# Designing a minibinder against tRNA-specific adenosine deaminase

The target is tRNA-specific adenosine deaminase from Hyphomicrobiales.

Target sequence: MELAMEEAIKAQGAGEVPIGALVVHKDGEVISRAYNLTKTTYDPSAHAEINALRIATSKIENNILKDYDLYVTLEPCLMCTVAITNARIRRLYFGAYANQQNEFTSSESARYLSSQECNHRPDIYGGILEIQNRELIKSFFQSKREG

Starting binder sequence: DIEEIEKLQEEIVEIMVKIDERIYKIEKNREAGNSKADKKENKKLKKEIKKLVKELKKKIKKLEKLKKKNGLKSPKYHYMRTFKLAKKL

Computed backbone of the complex, before any changes:
């Protein structure tokens, strides 16, 4: 998770929402590192998770990442959750929760993962460095309002 | 206290992963034919899971206490899934 936070800090320095992601092989090798680039690339789908998945699949020349884990600093949105399941990610580790109640099951992503449309479900572990990740995101939006 | 909260969250995730790995191994052994050697290994794995669940409960209690002291809420839904799967064994 700490390497994903380093990517989030890079996003902040670039004026992006401070979200970072990694794809890591089950043996511990970091295959890709990415951060949010939606503003920089003029691409609303260029989330940290999407960028990390694209780099990883390109490097291994395979669109299936079944022996790989995804680390992301913020609970993934529905778009990224579908992409994660399409890539067959083994484990999803995330930091901050998208809502203030810290309840993954109340999110649109959780509903998709329980639906008949979802044919792959990663093991999901949230709350990793939750406070640090939440403060980073909160401070970004506070500075944006001041500016 | 913030460093202790973050450390406890990491420790809790590590224990959950260890439990899930052992549950997966038990299921794989049962699907592969459930030999005498597999049954013996599954007995050992069940004992390890029981010990890990006790440790997990203790750390969750400590984390909930510490988060409440600092005005924070604990996410409970993924802990419940791990407990449900362990009970099914």
């Amino acid at each position: 998770m700490e390497l994903a936070m380093e990517e989030a800090i890079k996003a902040q320095g670039a004026g992006e929402v401070p979200i970072g992601a990694l794809v890591v092989h089950k043996d511990g090798e970091v295959i890709s590192r990415a951060y949010n680039l939606t503003k920089t690339t003029y691409d609303p789908s260029a989330h940290a998770e999407i960028n990390a998945l694209r780099i990883a699949t390109s490097k291994i020349e395979n669109n299936i990442l079944k022996d790989y884990d995804l680390y992301v600093t913020l609970e993934p949105c529905l778009m990224c959750t579908v992409a994660i399941t399409n890539a067959r990610i083994r484990r999803l580790y995330f930091g901050a929760y998208a809502n203030q109640q810290n309840e993954f099951t109340s999110s649109e992503s959780a509903r998709y993962l329980s639906s008949q449309e979802c044919n792959h479900r990663p093991d999901i572990y949230g709350g990793i460095l939750e406070i640090q990740n939440r403060e980073l995101i909160k401070s970004f939006f506070q500075s944006k309002r001041e500016g | 206290d913030i460093e202790e909260i973050e450390k406890l969250q990491e420790e809790i995730v590590e224990i959950m992963v260890k439990i899930d790995e052992r549950i997966y191994k038990i299921e794989k052994n049962r699907e592969a034919g459930n030999s005498k050697a597999d049954k013996k290994e599954n007995k050992k794995l069940k004992k390890e899971i029981k010990k890990l669940v006790k440790e997990l409960k203790k750390k969750i209690k400590k984390l909930e206490k510490l988060k409440k002291k600092n005005g924070l809420k604990s996410p409970k839904y993924h802990y419940m899934r791990t407990f449900k799967l362990a009970k099914k064994l």

Every structure and every effect on binding here is a computational prediction, not a measurement.

## Trial 1

Is Met16 to Val, in the binder's first helix, an upgrade?

Prediction: No, a downgrade.

Valine is shorter and less suited to a helix, but neither version docks convincingly, so contacts cannot explain the result. The starting design remains the reference, the best design so far.

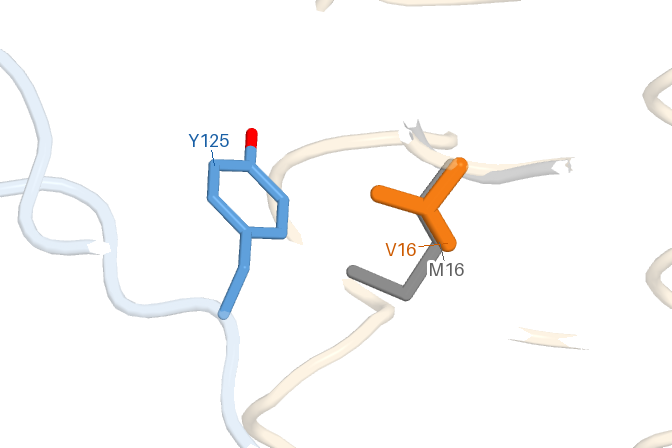
Met16 to Val near target Tyr125, with the old binder overlaid on the new pose, the old side chain gray, the new one orange and target residues blue. Throughout, dashed lines are the polar contacts of just the one model drawn; only those that persist from model to model count as bonds in the text.

## Trial 2

How does Glu6 to Val fare against the reference?

Prediction: It fares worse.

A charged, helix-friendly residue in the first helix becomes a branched hydrophobic one. The binder's placement stays uncertain, and so does the cause.

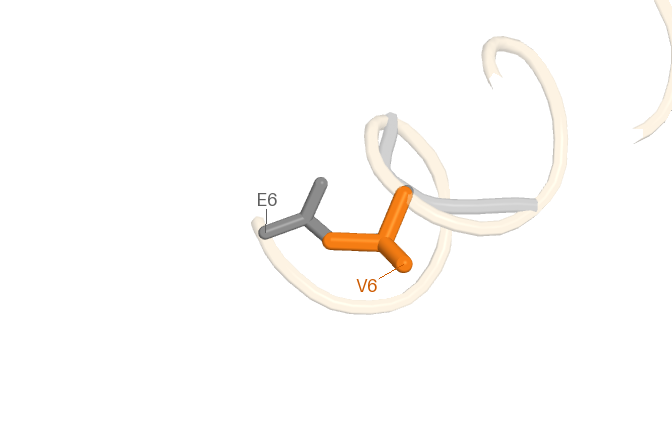
Glu6 to Val, with the old binder overlaid on the new pose and no target residue near enough to draw.

## Trial 3

Are Glu6 to Ile and Asp20 to Met together deleterious to binding?

Prediction: Yes, deleterious.

The first helix trades acidic side chains for hydrophobic ones, yet the binder still finds no definite site on the target.

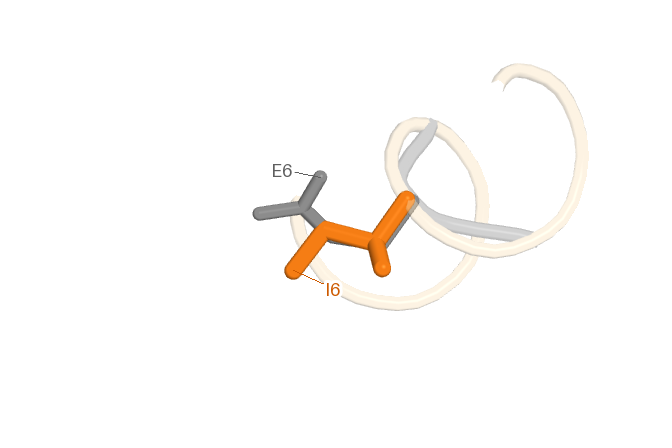
Glu6 to Ile, with the old binder overlaid on the new pose and no target residue close by.

## Trial 4

Is Ile2 to Val with Asp20 to Glu an upgrade?

Prediction: No, a downgrade.

Both first-helix substitutions alter size while preserving chemical character. There are no reliable contacts to compare.

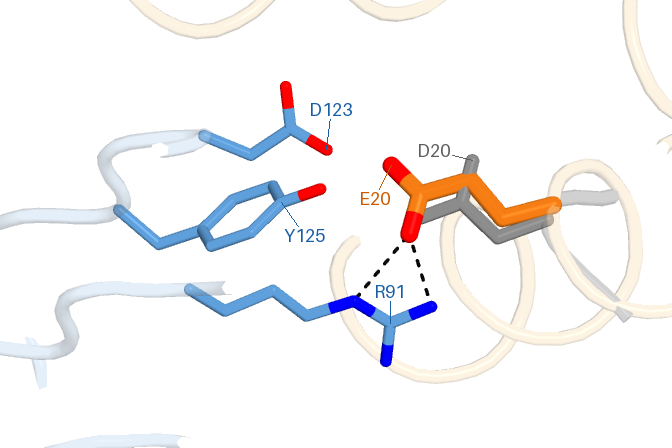
Asp20 to Glu near target Arg91, Asp123 and Tyr125, with the old binder overlaid on the new pose.

## Trial 5

How does the binder fare with Pro75 to His and His78 to Tyr?

Prediction: It fares better.

A well-defined complex appears. His75, in a loop, rests against target Tyr97. Tyr78, in the third helix, hydrogen-bonds to target Glu75 and nestles among that residue, Phe94, Tyr97, Ala110 and Ile124. A hydroxyl-tipped ring plausibly suits this hydrophobic patch with its acidic member, though neither substitution is tested alone. Both enter the new reference.

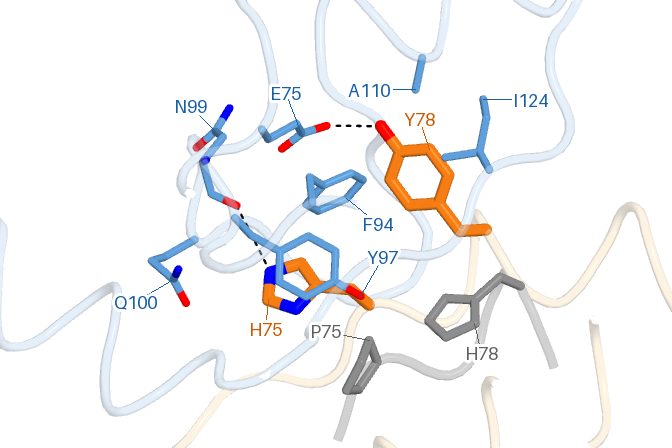
Pro75 to His and His78 to Tyr among target Glu75, Phe94, Tyr97, Asn99, Gln100, Ala110 and Ile124.

## Trial 6

Is Val13 to His with Leu72 to Val deleterious to binding?

Prediction: Yes, strongly deleterious.

In the reference, first-helix Val13 touches target Tyr93, Tyr125 and Ile128, while loop residue Leu72 meets target Ile131. The variant no longer docks reliably. Either substitution, or their combination, could be responsible.

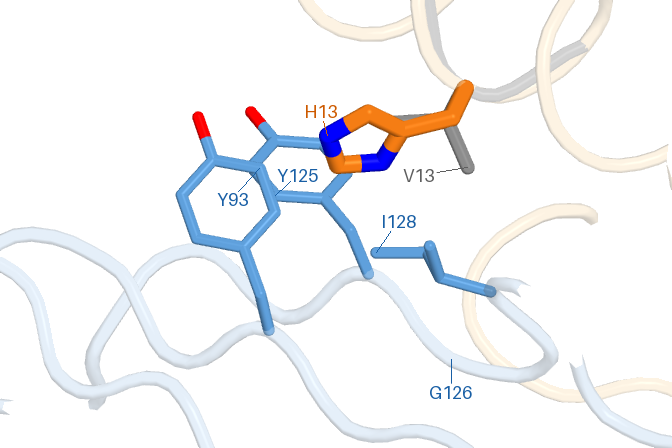
Val13 to His, overlaid on the earlier pose, beside target Tyr93, Tyr125, Gly126 and Ile128.

## Trial 7

Is Gln9 to Arg with Tyr78 to Gln an upgrade?

Prediction: No, a large downgrade.

Gln9, in the first helix, hydrogen-bonds to the target backbone at Gly126 and lies against Gly127. With both substitutions, the binder's placement becomes uncertain. Removing the Tyr78 ring from its patch is a plausible cause, but the longer, charged arginine may contribute.

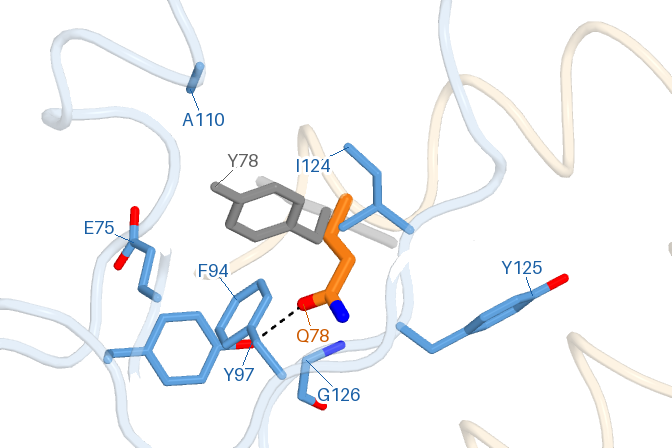
Tyr78 to Gln, with target residues including Glu75, Phe94, Tyr97, Ala110 and Ile124.

## Trial 8

How does Lys73 to Leu with Tyr77 to Lys compare with the reference?

Prediction: It fares worse.

Loop residue Lys73 lies along target Gln100 and Gln101, hydrogen-bonding to the former's backbone. Third-helix Tyr77 touches target Ser106 and Ala110, with hydrogen bonds to Ser114 and the Ala110 backbone. The variant has no dependable placement, so the two effects cannot be separated.

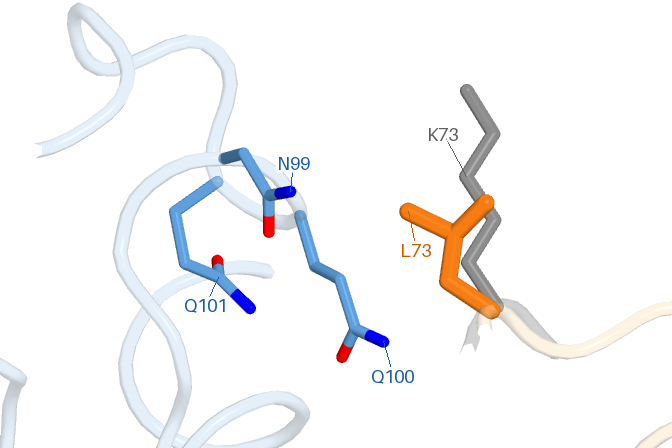
Lys73 to Leu beside target Asn99, Gln100 and Gln101.

## Trial 9

Is Asp20 to Ser with Arg81 to Met deleterious to binding?

Prediction: No, it is about neutral.

Serine keeps the hydrogen bond from Asp20 to target Tyr125 and removes a negative charge near target Asp123. In the third helix, methionine escapes the like-charge contact of Arg81 with target Arg121 and touches target Leu113, but forfeits a salt bridge to Asp123. Contacts also shift at binder Glu6 and Gln9. Gains and losses may cancel, and the reference stands.

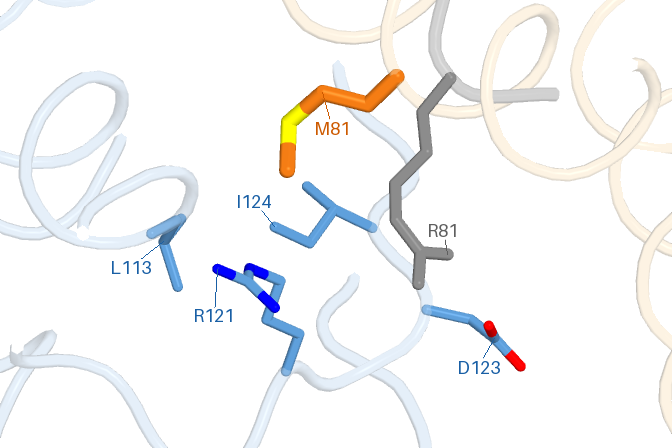
Arg81 to Met near target Leu113, Arg121, Asp123 and Ile124.

## Trial 10

Is Glu6 to Lys with Met16 to Ile an upgrade?

Prediction: No, a steep downgrade.

Glu6 lies against target Leu129, Ile131 and Gln132, hydrogen-bonding to the last, and Met16 leans on target Tyr125. The variant loses its clear docking. Charge reversal or added branching could each unsettle the first helix's fit.

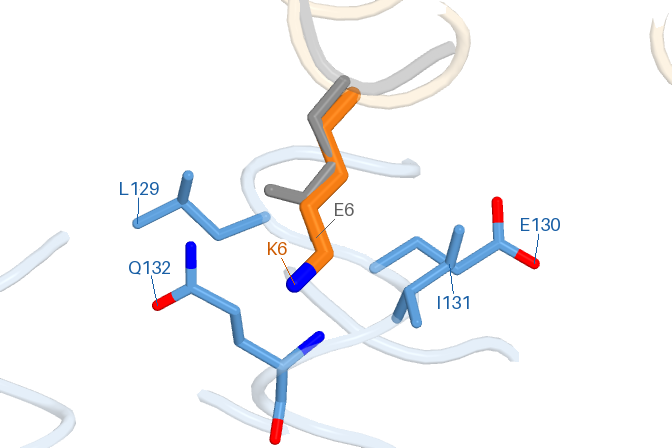
Glu6 to Lys, overlaid on the earlier pose, near target Leu129, Glu130, Ile131 and Gln132.

## Trial 11

How does Tyr77 to Arg fare against the reference?

Prediction: It fares about equally.

Arginine gives up tyrosine's contacts with target Ser106, Ala110 and Ser114 and forms a salt bridge with target Glu103, which seems to compensate. The reference keeps Tyr77.

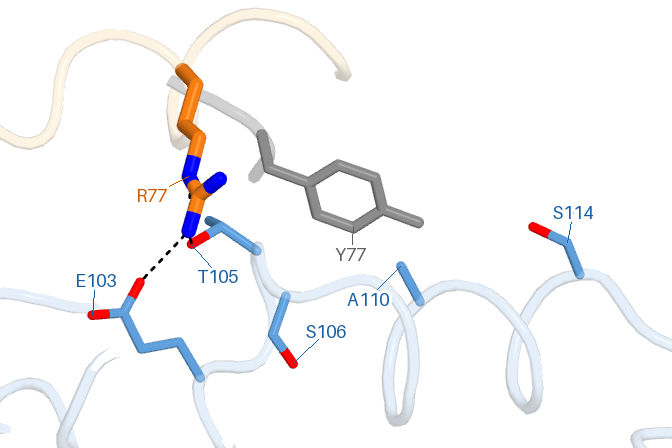
Tyr77 to Arg among target Glu103, Thr105, Ser106, Ala110 and Ser114.

## Trial 12

Is Asp20 to Glu with Tyr78 to Phe deleterious to binding?

Prediction: Yes, severely so.

The complex becomes poorly defined. Phenylalanine lacks the hydroxyl that lets Tyr78 bond to target Glu75, while glutamate lengthens an acid that bonds to target Tyr125 and already sits near target Asp123. Either seemingly conservative substitution could be costly.

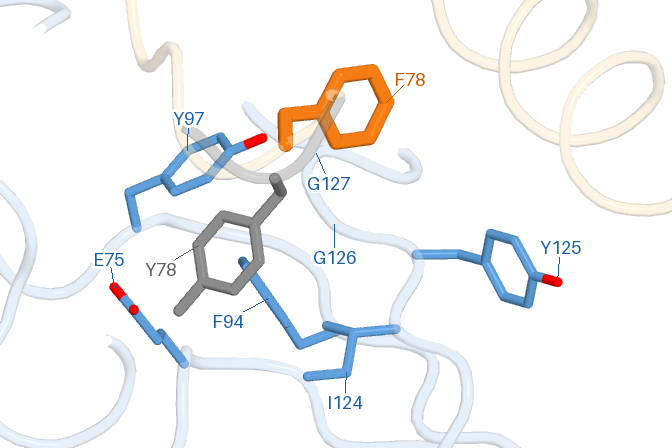
Tyr78 to Phe, overlaid on the earlier pose, with target residues including Glu75, Phe94, Tyr97 and Ile124.

## Trial 13

Is Tyr24 to His an upgrade?

Prediction: Yes, an upgrade.

Tyr24, in the first helix, has no consistent partner. Histidine touches and hydrogen-bonds to target Asp123, probably because its smaller ring puts a donor where the carboxylate can use it. Binder Arg81 also gains a bond to the backbone of target Pro122, although binder Glu6 and Lys73 lose some contact. His24 joins the reference.

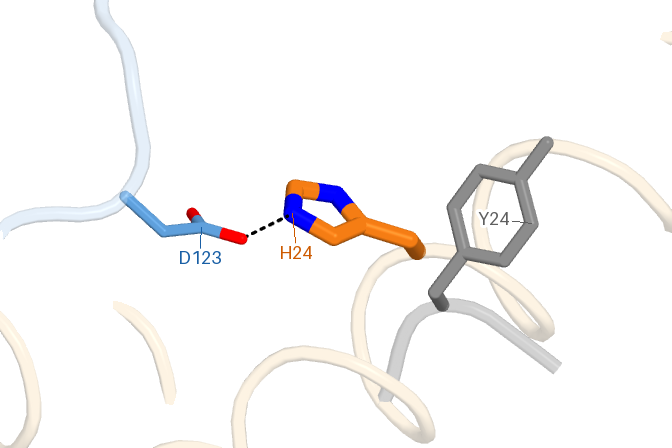
Tyr24 to His beside target Asp123.

## Trial 14

How does the binder fare with Asp20 to Glu and Lys67 to Asn?

Prediction: It fares far worse.

Asp20 fits against target Asp123 and Tyr125, and second-helix Lys67 forms a salt bridge with target Glu130, which neutral asparagine cannot do. No convincing complex remains. Glutamate at position 20 again accompanies a setback, but never on its own.

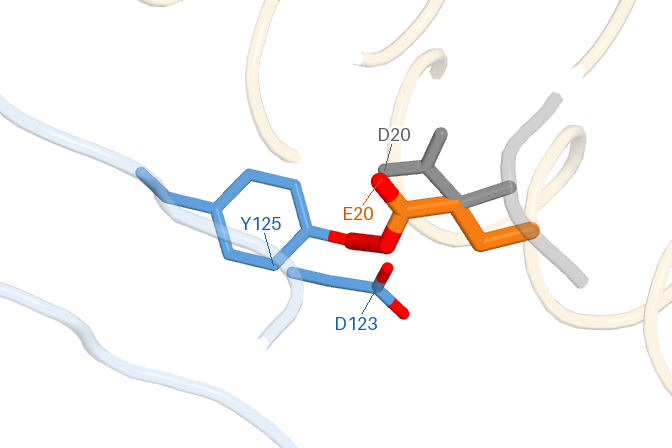
Asp20 to Glu beside target Asp123 and Tyr125.

## Trial 15

Is His75 to Thr deleterious to binding?

Prediction: Yes, deleterious.

Threonine still touches target Tyr97. However, binder Tyr77 loses its hydrogen bonds to target Ala110 and Ser114, and binder Arg81 its bond to target Pro122. The histidine may help position the neighbouring third helix.

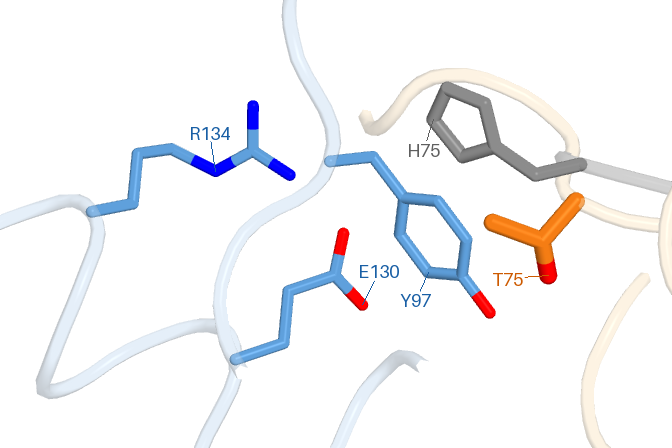
His75 to Thr near target Tyr97, Glu130 and Arg134.

## Trial 16

Is Gln9 to Asp an upgrade?

Prediction: No, a downgrade.

Aspartate stays against target Gly127 but loses the backbone hydrogen bond to target Gly126 and brings a negative charge near target Glu130. Shorter reach and repulsion are likely reasons.

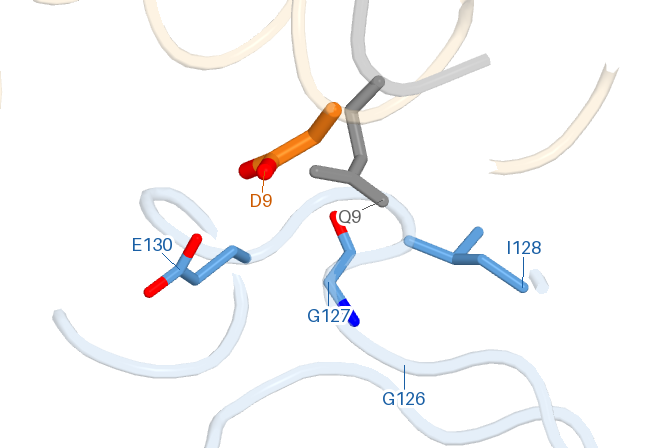
Gln9 to Asp near target Gly126, Gly127, Ile128 and Glu130.

## Trial 17

How does Lys67 to Phe compare with the reference?

Prediction: It fares worse.

The salt bridge to target Glu130 gives way to a glancing contact from an uncharged ring. Because this substitution comes alone, it suggests that the charge pair is useful.

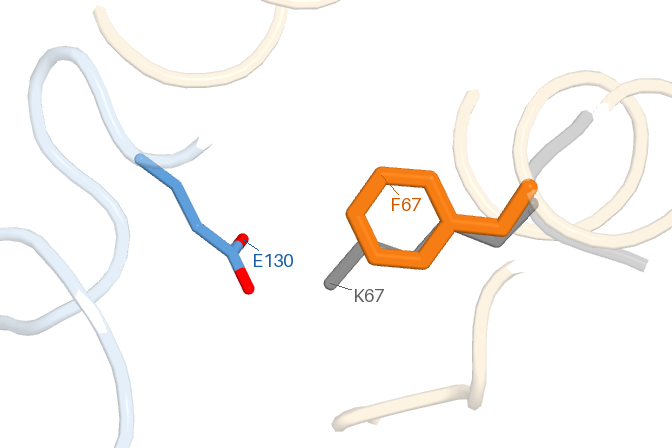
Lys67 to Phe beside target Glu130.

## Trial 18

Is Val13 to His with Lys73 to Leu deleterious to binding?

Prediction: No, it is highly advantageous.

His13 keeps valine's contact with target Tyr125, exchanges target Tyr93 for Ile128, and adds a hydrogen bond to the target backbone at Gly126. Leu73 settles against target Gln100 and Gln101, where lysine no longer holds steadily. Elsewhere, binder Val17 meets target Arg91, binder Glu27 pairs with target Arg121, and binder His75 bonds to the backbone of target Asn99.

Both substitutions are carried forward and share the credit. Their setbacks in trials 6 and 8 may reflect their partners there, Leu72 to Val and Tyr77 to Lys, or the absence of His24.

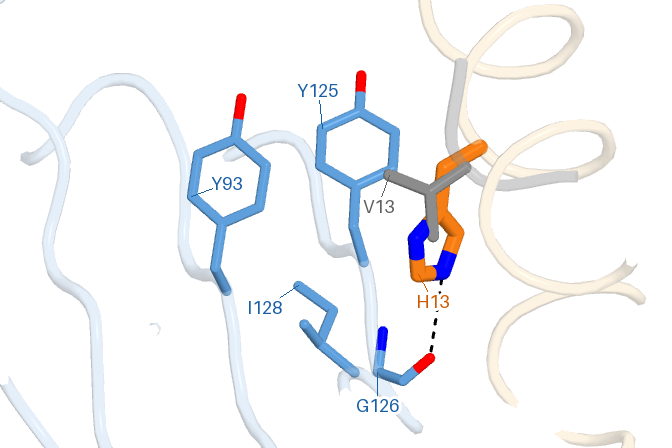
Val13 to His among target Tyr93, Tyr125, Gly126 and Ile128.

## Trial 19

Is Asp20 to His an upgrade?

Prediction: No, a downgrade.

Locally, histidine looks attractive: it removes the like charge beside target Asp123, touches that residue and target Tyr125, and keeps the hydrogen bond to the latter. But target Arg121 loses its salt bridge with binder Glu27 and its contact with binder Leu85, even as repulsion from binder Arg81 eases. The bulkier ring may disturb this end of the interface.

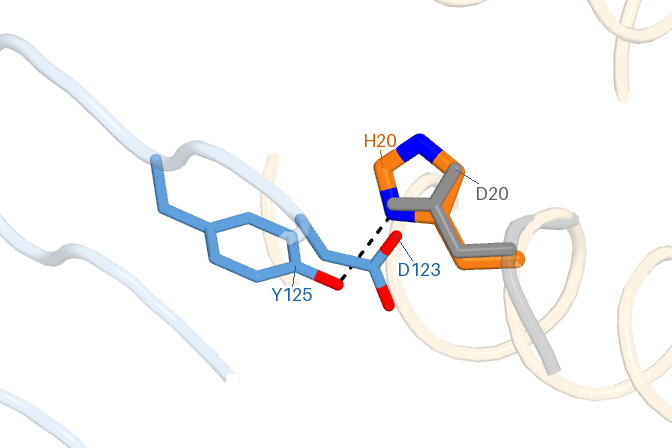
Asp20 to His beside target Asp123 and Tyr125.

## What this target wants from a binder

The best design comes from trial 18 and is predicted to bind far better than the start. It carries Val13 to His, Tyr24 to His, Lys73 to Leu, Pro75 to His and His78 to Tyr.

Final binder sequence: DIEEIEKLQEEIHEIMVKIDERIHKIEKNREAGNSKADKKENKKLKKEIKKLVKELKKKIKKLEKLKKKNGLLSHKYYYMRTFKLAKKL

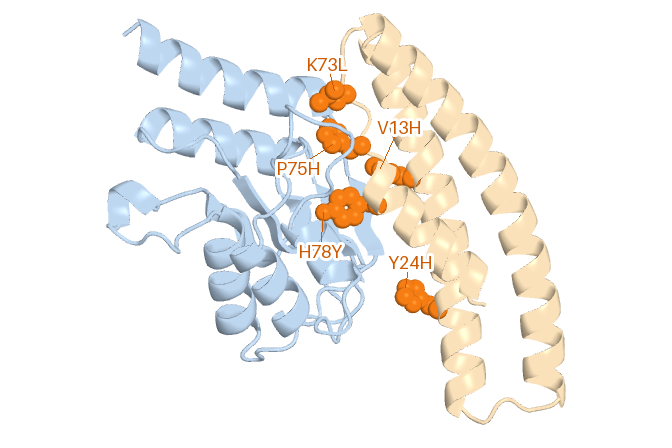
The final complex, with the target pale blue, the binder pale orange and side chains that differ from the start as orange spheres.

The predictions favor a first helix running along the target from Arg121 to Gln132. Histidines at binder positions 13 and 24 combine packing with hydrogen bonds, to the target's Gly126 backbone and Asp123 respectively. Hydrophobic side chains support them: binder Met16 and Val17 cover target Tyr125, while binder Ile2, Ile5 and Leu72 gather around target Ile131.

In the loop and third helix, they favor Leu73 against target Gln100 and Gln101, His75 against target Tyr97, and Tyr78 in the hydrophobic patch beside target Glu75. Position 77 accepts tyrosine or arginine. Complementary charges complete the modelled interface, with binder Lys67, Glu21 and Glu27 facing target Glu130, Arg91 and Arg121 respectively.

Single substitutions argue against aspartate at binder position 9, histidine at 20, phenylalanine at 67 and threonine at 75. Paired substitutions suggest, less firmly, keeping Glu6, Leu72 and Tyr78, and keeping position 20 small and polar.